# A nanobody against a basic phosphatase surface

A surface rich in arginine and lysine poses a problem of both charge and shape. These side chains are flexible and well hydrated, and a binder must make up for the water it displaces and the motion it restricts. In this case they lay among acidic, polar and nonpolar groups, mostly on loops. The target was a DSP-PTPase phosphatase fused to NAD+ kinase domain-containing protein from Gammaproteobacteria, possibly represented by a single domain.

Target sequence: MSYLKSIKEKAIKIGLLIVLSLSLQVCSNESTNPAGYDMRNTAIPVTNLTTGGQPSKNDLAKMAKNGVKVIVNLRTKGEFRKFDEKKVVESLGMKYVSIPIGDEKDFNLNNVKLLDEALAGLKSPAVVHCASSNRVGGLLALRENLIKNSSVQDSITFGRKSGMGSSEKTVKKLFK

Starting nanobody (VHH): EVQLVESGGGLVQAGGSLRLSCVASGIILSRHDLAWYRQPPGNERDWVATIEGSDTYYADSVKGRFTVSRDNAKNTLYLQMNSLEPEDTATYYCWDPFAIIWGQGTLVTVSS

Backbone model:
């Protein structure tokens, strides 16, 4: 009697572990490329905003086709050399905005305001990118807090959704 | 914690060679884009070279004289500097744009 009950309890626990394992796989797969772009760490943290790393020429062509109006690049001069991104973006009919973030000091209110202006209330689709999305997530977390007056916790959550990694340490010092 | 530590700087006569090293900890260097910058005395930092995967890019002033490379087993970025000129005198920095981290710098002085 005790033996049969023990076998059923073990089978139930094994079944629950399998279900949890499958759910974790599905959740991790959902975030790998949500926008169909090749750029690293692609995310859509809110409607009309796509974030990520460096887009390819093919990504930029797809962005234009998908109705993206502005590409905001946080990479510094000299950081990317494979092609002239400004020329490619503009030849596709999109606006190109450069807001170089190269140091901790570049996470500041002036650059947050430039980003906010470039996003234009997200009335049309926009892309914000750097090399890997880390700087993008950090600057967007600051915008949530300093411009949109979101709580520290909500700003961190939004930043992480947008690709914030090591930049979190820097931007947390700057929250109001 | 991520750190980048440069070494290999020093005094060298014009026409000489040096190899700079940048050792990383807390990251896997082979998965990052990496760059060398230099800051001449009294001037701003200037871009020198970039490595992205197997691709390398150079400022015009160093092209043909400098070579950037990495050793994945040692988690180390290198800058081989040949045919050094007095104008190459600077503090040299490595930079990881993914981690947004600079090394402390290593001074290269090229005497005429």
């Amino acid at each position: 009697m005790s033996y049969l009950k023990s076998i059923k309890e073990k089978a139930i626990k094994i079944g629950l572990l399998i279900v949890l394992s499958l759910s974790l796989q599905v959740c991790s797969n959902e975030s790998t490329n949500p926008a169909g772009y090749d750029m690293r760490n692609t995310a859509i943290p809110v409607t009309n905003l796509t974030t990520g790393g460096q887009p390819s020429k093919n990504d930029l062509a797809k962005m234009a086709k998908n109705g993206v109006k502005v590409i905001v690049n946080l990479r510094t001069k000299g950081e990317f050399r494979k092609f002239d991104e400004k020329k490619v973006v503009e030849s596709l009919g999109m606006k190109y905005v450069s807001i170089p973030i190269g140091d901790e000091k570049d996470f500041n209110l002036n650059n947050v305001k430039l980003l906010d202006e470039a996003l234009a209330g997200l009335k049309s689709p926009a892309v914000v990118h750097c090399a890997s999305s880390n700087r993008v997530g950090g600057l967007l977390a600051l915008r949530e807090n300093l411009i949109k007056n979101s709580s520290v916790q909500d700003s961190i959550t939004f930043g992480r959704k947008s690709g914030m990694g090591s930049s979190e340490k820097t931007v947390k010092k700057l929250f109001k | 914690e991520v750190q980048l530590v440069e070494s290999g700087g020093g005094l060298v006569q014009a026409g000489g060679s040096l190899r700079l090293s940048c050792v990383a900890s807390g990251i896997i260097l082979s998965r990052h884009d990496l760059a060398w910058y230099r800051q001449p005395p009294g001037n701003e930092r200037d871009w020198v070279a970039t490595i992205e995967g197997s691709d390398t890019y150079y400022a015009d002033s160093v092209k043909g004289r400098f070579t950037v490379s990495r050793d994945n087993a040692k988690n180390t970025l290198y800058l081989q500097m040949n045919s050094l000129e007095p104008e190459d005198t600077a503090t040299y920095y490595c930079w990881d744009p993914f981690a947004i981290i600079w090394g402390q710098g290593t001074l290269v002085t090229v005497s005429s």

No binding was measured, and every structure and outcome described here was predicted. Residues are numbered sequentially along each chain, without an antibody numbering scheme.

In the starting model, the binder's CDR1 and CDR2 loops supplied negative charge: D33 and E52 formed salt bridges with target R75, and D55 with target K82. Binder W47 and Y57 lay against target R81. The CDR3 loop reached target R40, E79, G102, F107 and the stretch from A131 to R135, combining side-chain packing with backbone hydrogen bonds.

A script chose the swaps. Each design was compared with its parent sequence, the best one found up to that point.

## R31->Q

The CDR1 swap R31->Q was expected to leave affinity about unchanged. The arginine had only grazed target R40, and glutamine did the same. Removing a positive charge near another might have relieved repulsion, but this position was probably too peripheral to matter. The parent sequence was kept.

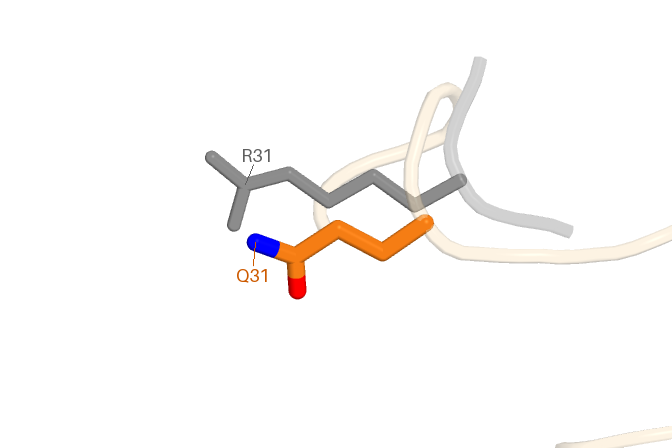
R31->Q is shown with the old side chain gray and the new one orange; target residues, blue in close-ups, are too distant to be drawn here. Throughout, dashed lines are the polar contacts of just the one model drawn; a bond that most other predictions lack is treated as absent in the text.

## I100->R

The calculation strongly disfavored I100->R in CDR3. Isoleucine had rested against target F107 and R135, whereas the variant could not be placed reliably on the target. A plausible reason was that arginine brought a charged group into a nonpolar contact, next to the like charge of R135. The swap was discarded.

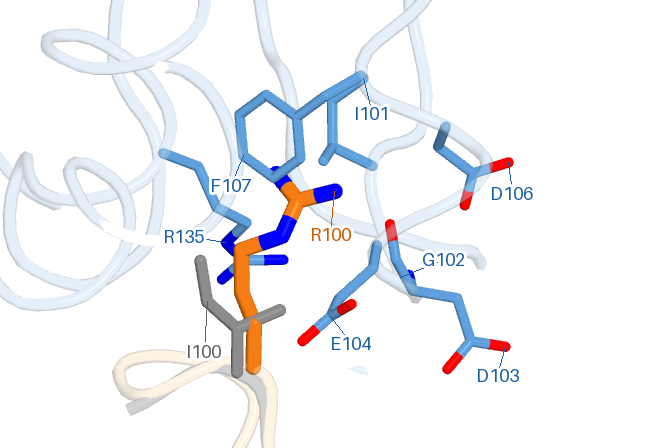
I100->R is laid onto the parent's pose, near target G102, D103, F107 and R135.

## I100->L

At the same position, I100->L was expected to enhance affinity. Leucine preserved the contacts with target F107 and R135 and also reached G102 and D103. The isomers are similarly hydrophobic, but leucine branches one carbon farther from the backbone, which may have put its methyl groups closer to that target loop. This design became the parent sequence.

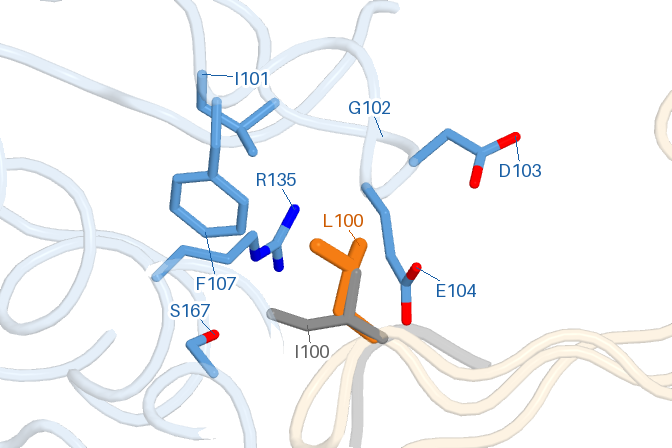
I100->L is shown among target I101, G102, D103, F107 and R135.

## F98->W

Enlarging a CDR3 ring through F98->W was strongly disfavored by the calculation. Like phenylalanine, tryptophan lay against target R40, A131 and S132 and made a backbone hydrogen bond to N134. These unchanged contacts did not explain the loss. The parent sequence retained F98.

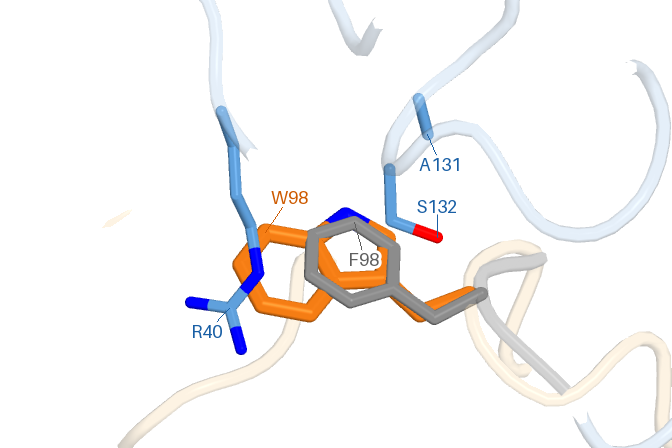
F98->W appears beside target R40, A131 and S132.

## P97->Y + F98->Q + L100->R

Together, the CDR3 swaps P97->Y + F98->Q + L100->R were expected to reduce affinity greatly. In the parent, binder P97 had made a backbone hydrogen bond to target R135, while binder F98 and L100 supplied nonpolar packing. No dependable model of the new complex emerged. Arginine at position 100 had already been harmful alone and was a likely contributor, but the loss of the rigid proline or the aromatic ring could also have mattered. None of the swaps was kept.

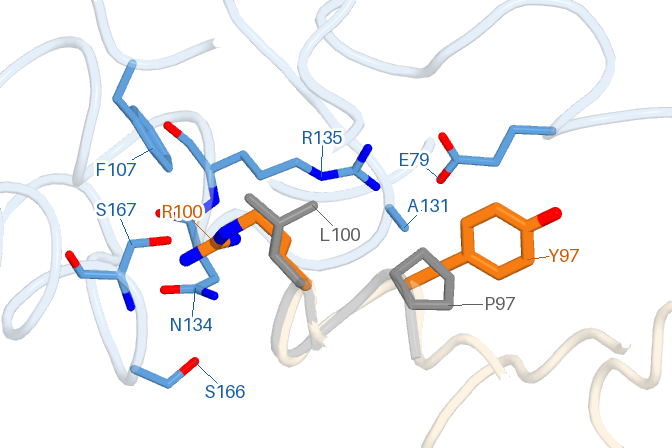
L100->R and P97->Y are superimposed on the parent's pose, with target E79, F107, N134 and R135.

## D55->P + A99->L + L100->V

The design D55->P + A99->L + L100->V, spanning CDR2 and CDR3, was heavily disfavored by the calculation and was dropped. Its position on the target remained uncertain. Proline removed the carboxylate that had paired with target K82, leucine added bulk where the backbone had bonded to target S166, and valine shortened the side chain that had reached target D103 and F107. Their separate costs could not be resolved.

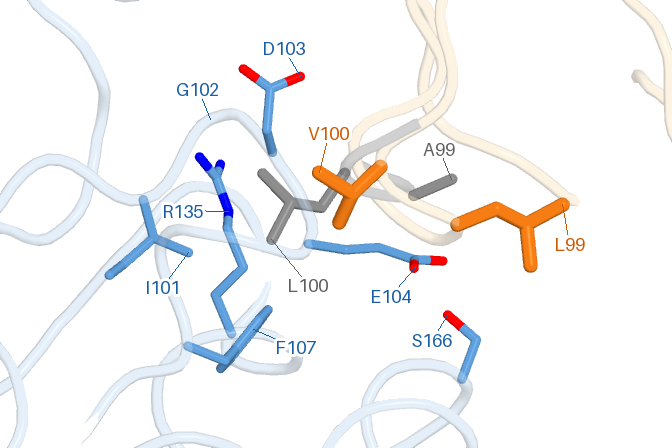
L100->V and A99->L are drawn with target G102, D103, F107, R135 and S166.

## E52->Q + F98->T + L100->M

A large reduction in affinity was expected from E52->Q + F98->T + L100->M. Glutamine neutralized a CDR2 partner of target R75, threonine removed the ring beside target R40, and methionine replaced the branched leucine with a more flexible chain. Any of these could have contributed, and the calculation gave no trustworthy arrangement to inspect. The parent sequence stood.

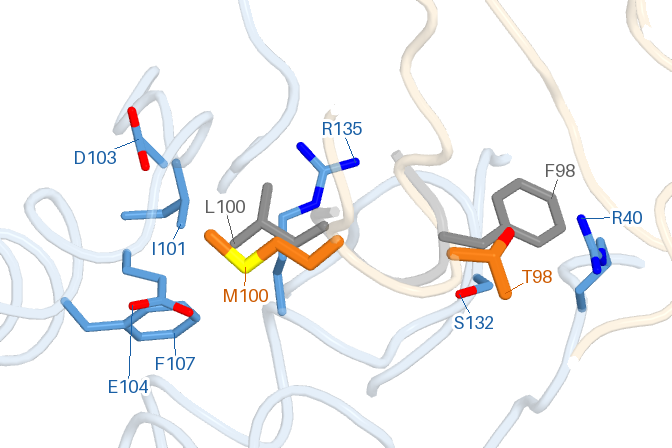
L100->M and F98->T appear with target R40, D103, F107, S132 and R135.

## D33->N

The CDR1 swap D33->N was expected to reduce affinity. Aspartate had formed a salt bridge with target R75, but asparagine only brushed R75 and A131. Because the amide is nearly the same size as the carboxylate, the comparison suggested that the charge itself was useful. D33 was retained.

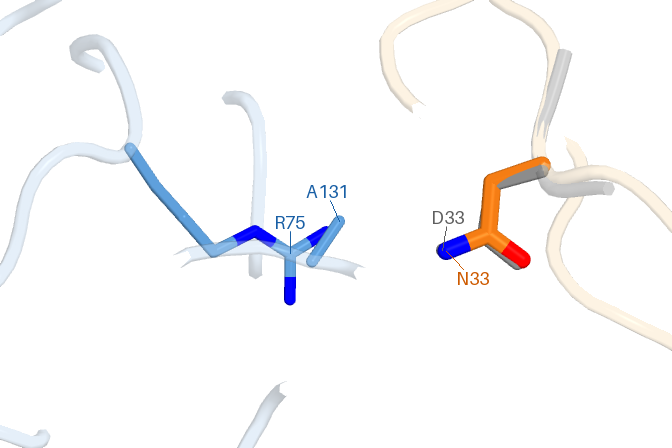
D33->N is shown next to target R75 and A131.

## Y57->F + P97->M + A99->D

The calculation favored Y57->F + P97->M + A99->D. In CDR2, phenylalanine lay against target R81 and K82 as tyrosine had, and binder D55 gained packing against K82. In CDR3, methionine kept the backbone hydrogen bond to target R135 and touched E79, which proline had not done in the parent model. Aspartate preserved the backbone bond to target S166 and added further hydrogen bonding and packing with that serine.

An extra negative charge may also have suited the basic surface, although no swap could be credited individually. All three passed into the new parent sequence.

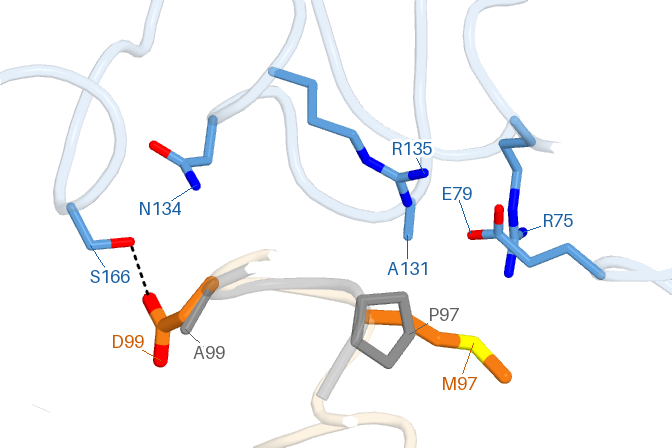
P97->M and A99->D are shown with target R75, E79, R135 and S166.

## F98->W in the new parent sequence

Made in this background, F98->W was expected to enhance affinity. Both rings contacted target R40, A131 and S132, and both residues made backbone hydrogen bonds to S132 and N134. The differences lay elsewhere. Binder D33 regained a salt bridge with target R75 that was missing from the parent model, binder R31 approached the like charge of target R40, and binder D99 kept only its backbone bond to target S166.

These mixed changes did not clearly account for the gain. Since the same swap had been strongly disfavored earlier, its effect evidently depended on the surrounding sequence, perhaps because the new neighbors at 97 and 99 let the loop seat a larger ring. W98 was carried forward.

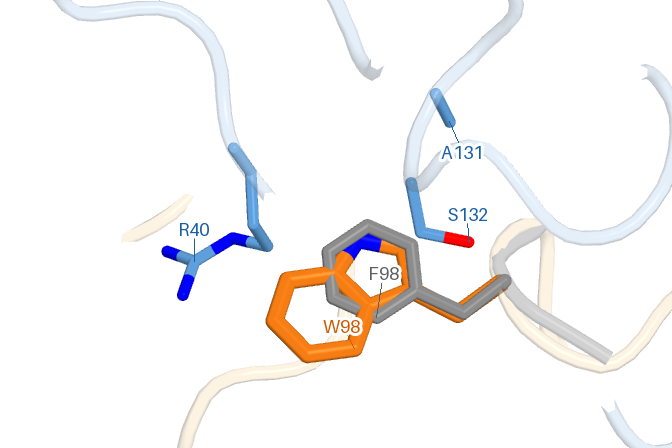
F98->W is drawn against target R40, A131 and S132.

## W98->Y + D99->L + L100->K

The adjacent swaps W98->Y + D99->L + L100->K were expected to reduce affinity sharply, and none was adopted. No convincing bound arrangement was found. Binder L100 had nestled among target I101, G102, D103, F107 and R135, where lysine probably faced the same difficulty as arginine. The design also shrank the ring at 98 and removed an acid, so the cause remained ambiguous.

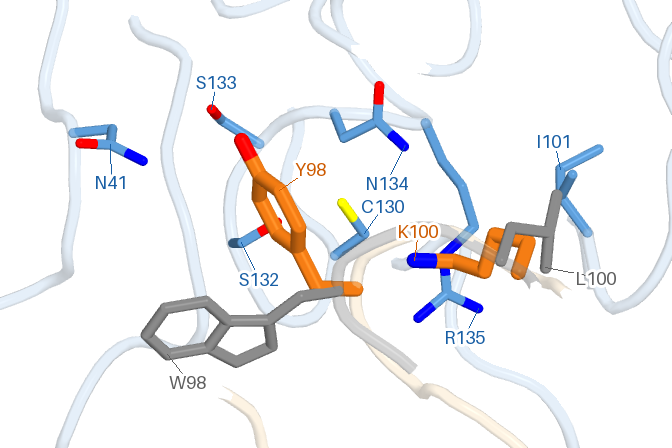
L100->K and W98->Y are laid onto the parent's pose beside target I101, S132, N134 and R135.

## W98->E

W98->E was strongly disfavored by the calculation. Glutamate formed a salt bridge with target R40 and a hydrogen bond with S132, while keeping the backbone bond to N134. Binder D33 also paired with target R40, binder Y37 bonded to the backbone of target K77, and binder R31 no longer sat close to R40.

Against these apparent gains, the aromatic packing vanished, as did the backbone bonds to target S132 and S166 and the contact between binder L100 and target D103. Salt bridges carry a cost in lost hydration, and here they apparently could not replace a well-seated ring. The parent sequence kept its tryptophan.

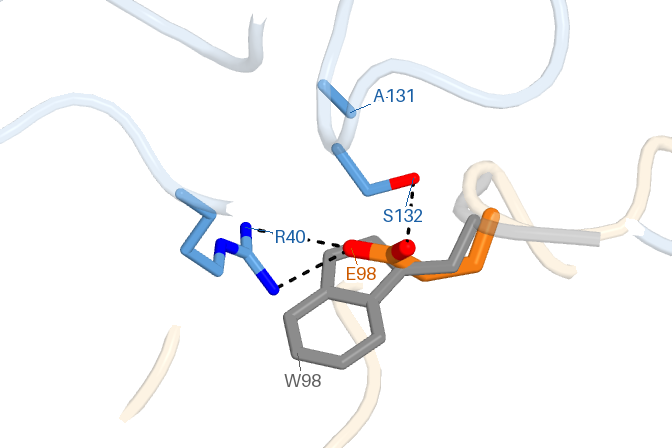
W98->E is shown with target R40, A131 and S132.

## R31->N + W98->Y + L100->T

Affinity was expected to fall steeply with R31->N + W98->Y + L100->T. Asparagine removed the like charge near target R40 and made only glancing contact. Tyrosine kept the ring's packing partners and hydrogen-bonded to R40, but lost the backbone bond to target S132. Threonine touched only target G102 and R135, and binder D33 lost its salt bridge with target R75. The diminished packing at 100 was a plausible cause, though this design did not isolate it. The swaps were set aside.

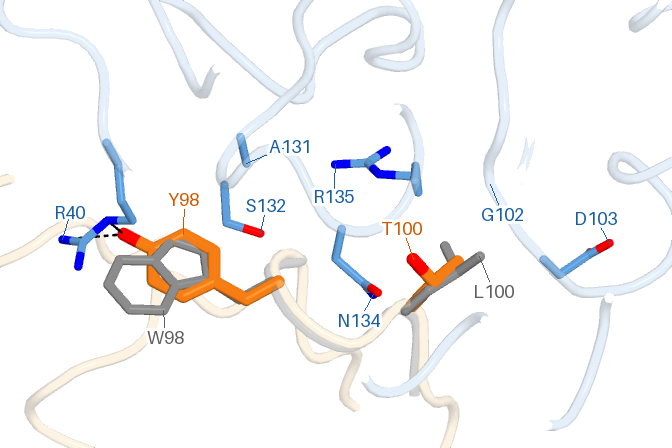
W98->Y and L100->T appear among target R40, G102, S132, N134 and R135.

## F57->R

In CDR2, F57->R was heavily disfavored by the calculation. Phenylalanine had lain against target R81 and K82, and without it the binder had no well-defined placement. A neutral ring can rest along such basic side chains, whereas arginine probably repelled them. F57 stayed.

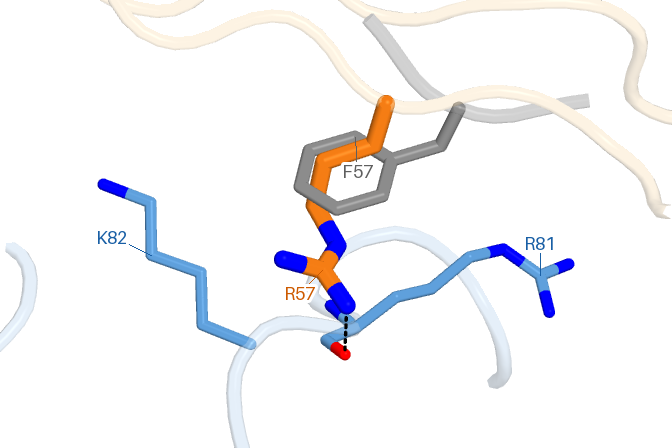
F57->R is shown beside target R81 and K82.

## L100->T

On its own, L100->T was expected to reduce affinity greatly. Threonine stayed in contact with target G102 and R135 and gained a hydrogen bond to R135, but no longer reached I101, D103 or F107. Binder D33 also lost its salt bridge with target R75, while binder R31 ceased to crowd target R40.

The new polar bond seemed a poor exchange for leucine's packing, and this swap could have explained much of the loss in the earlier design containing it. Leucine was retained.

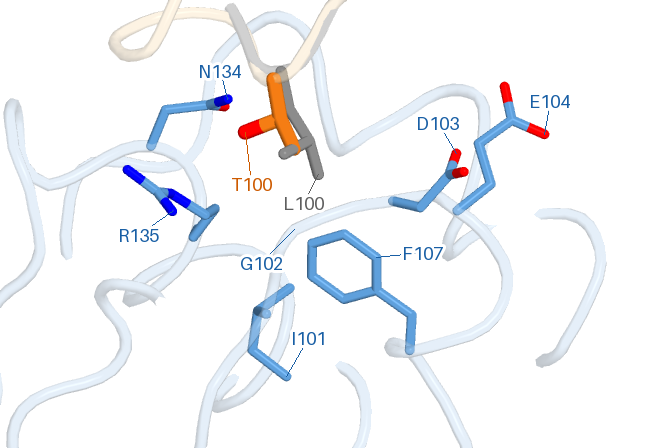
L100->T is drawn among target I101, G102, D103, F107 and R135.

## D99->T

The calculation strongly disfavored D99->T in CDR3. Threonine touched target S166 but lacked the backbone hydrogen bond to it. Other links disappeared too: binder W98 lost its backbone bond to target S132, binder L100 its contact with target I101, and binder D33 its salt bridge with target R75. Branching near the backbone, the loss of charge, or both may have shifted the loop. The parent sequence was unchanged.

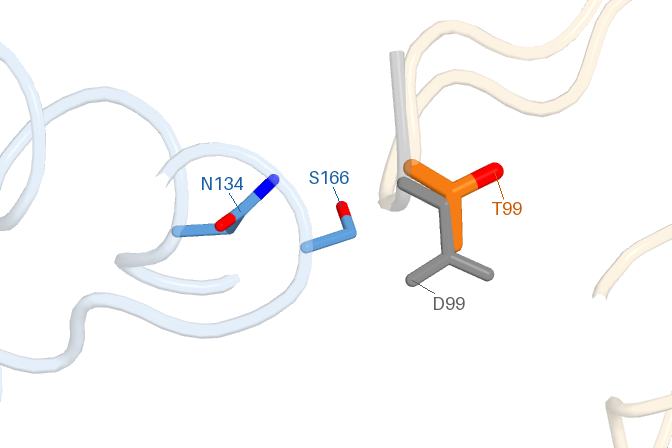
D99->T is shown near target N134 and S166.

## E52->V + M97->W + D99->K

The combination E52->V + M97->W + D99->K was expected to reduce affinity severely and was not kept. The variant could not be positioned with any certainty. Valine removed a salt-bridge partner of target R75, tryptophan added bulk near target E79, and lysine reversed the charge beside target S166. A more positive binder was probably a poorer match for this site, although crowding at 97 could not be excluded.

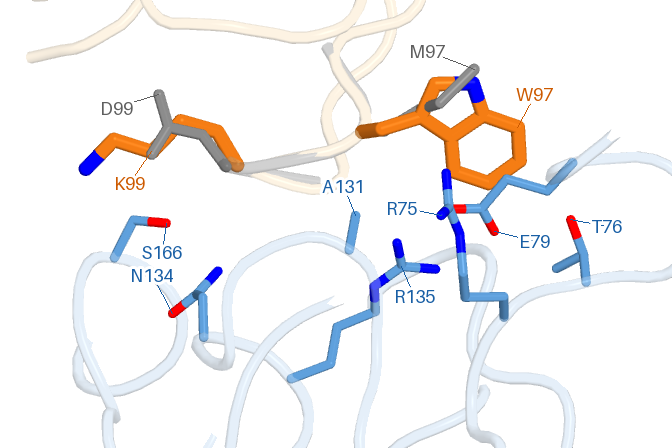
M97->W and D99->K are overlaid on the parent's pose, with target R75, E79, R135 and S166.

## The resulting sequence and the site's preferences

The best design carried Y57->F + P97->M + F98->W + A99->D + I100->L and was strongly favored by the calculation over the starting nanobody. Its interface was predicted with confidence.

Final sequence: EVQLVESGGGLVQAGGSLRLSCVASGIILSRHDLAWYRQPPGNERDWVATIEGSDTFYADSVKGRFTVSRDNAKNTLYLQMNSLEPEDTATYYCWDMWDLIWGQGTLVTVSS

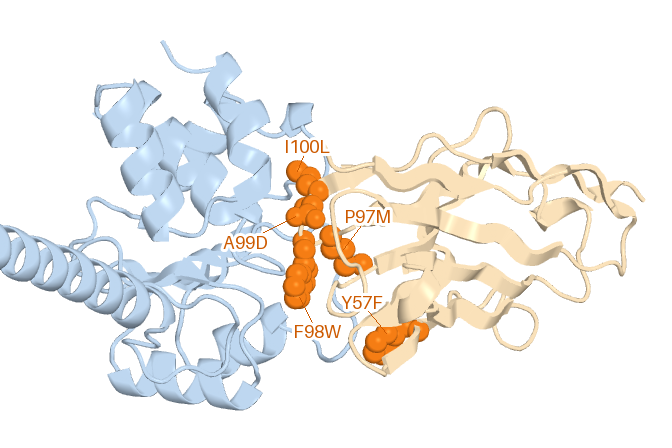
The whole final complex is shown with the target pale blue, the binder pale orange and the side chains that differ from the start as orange spheres.

The predictions favored a binder that combined acidic partners for the target's basic residues with a closely fitted CDR3. Binder D33 and E52 paired with target R75, and binder D55 with target K82, although only D33 was tested alone. A neutral ring at binder position 57 suited target R81 and K82. Binder W47, W95 and W102 also made contacts but were never varied.

Within CDR3, the preferred residue at 100 was leucine, which reached from target I101 through D103 to F107 and R135. Position 98 called for an aromatic ring against target R40, A131 and S132, with tryptophan favored only after F57, M97 and D99 were in place. Binder residues 97 to 99 supplied backbone hydrogen bonds to target S132, N134, R135 and S166, and aspartate served much better than threonine at 99.

The predictions argued against arginine at binder position 57 or 100, a short polar side chain at 100, and neutralizing D33. They also disfavored giving up the packing at 98 or 100 in return for a new salt bridge or hydrogen bond, even on so highly charged a surface.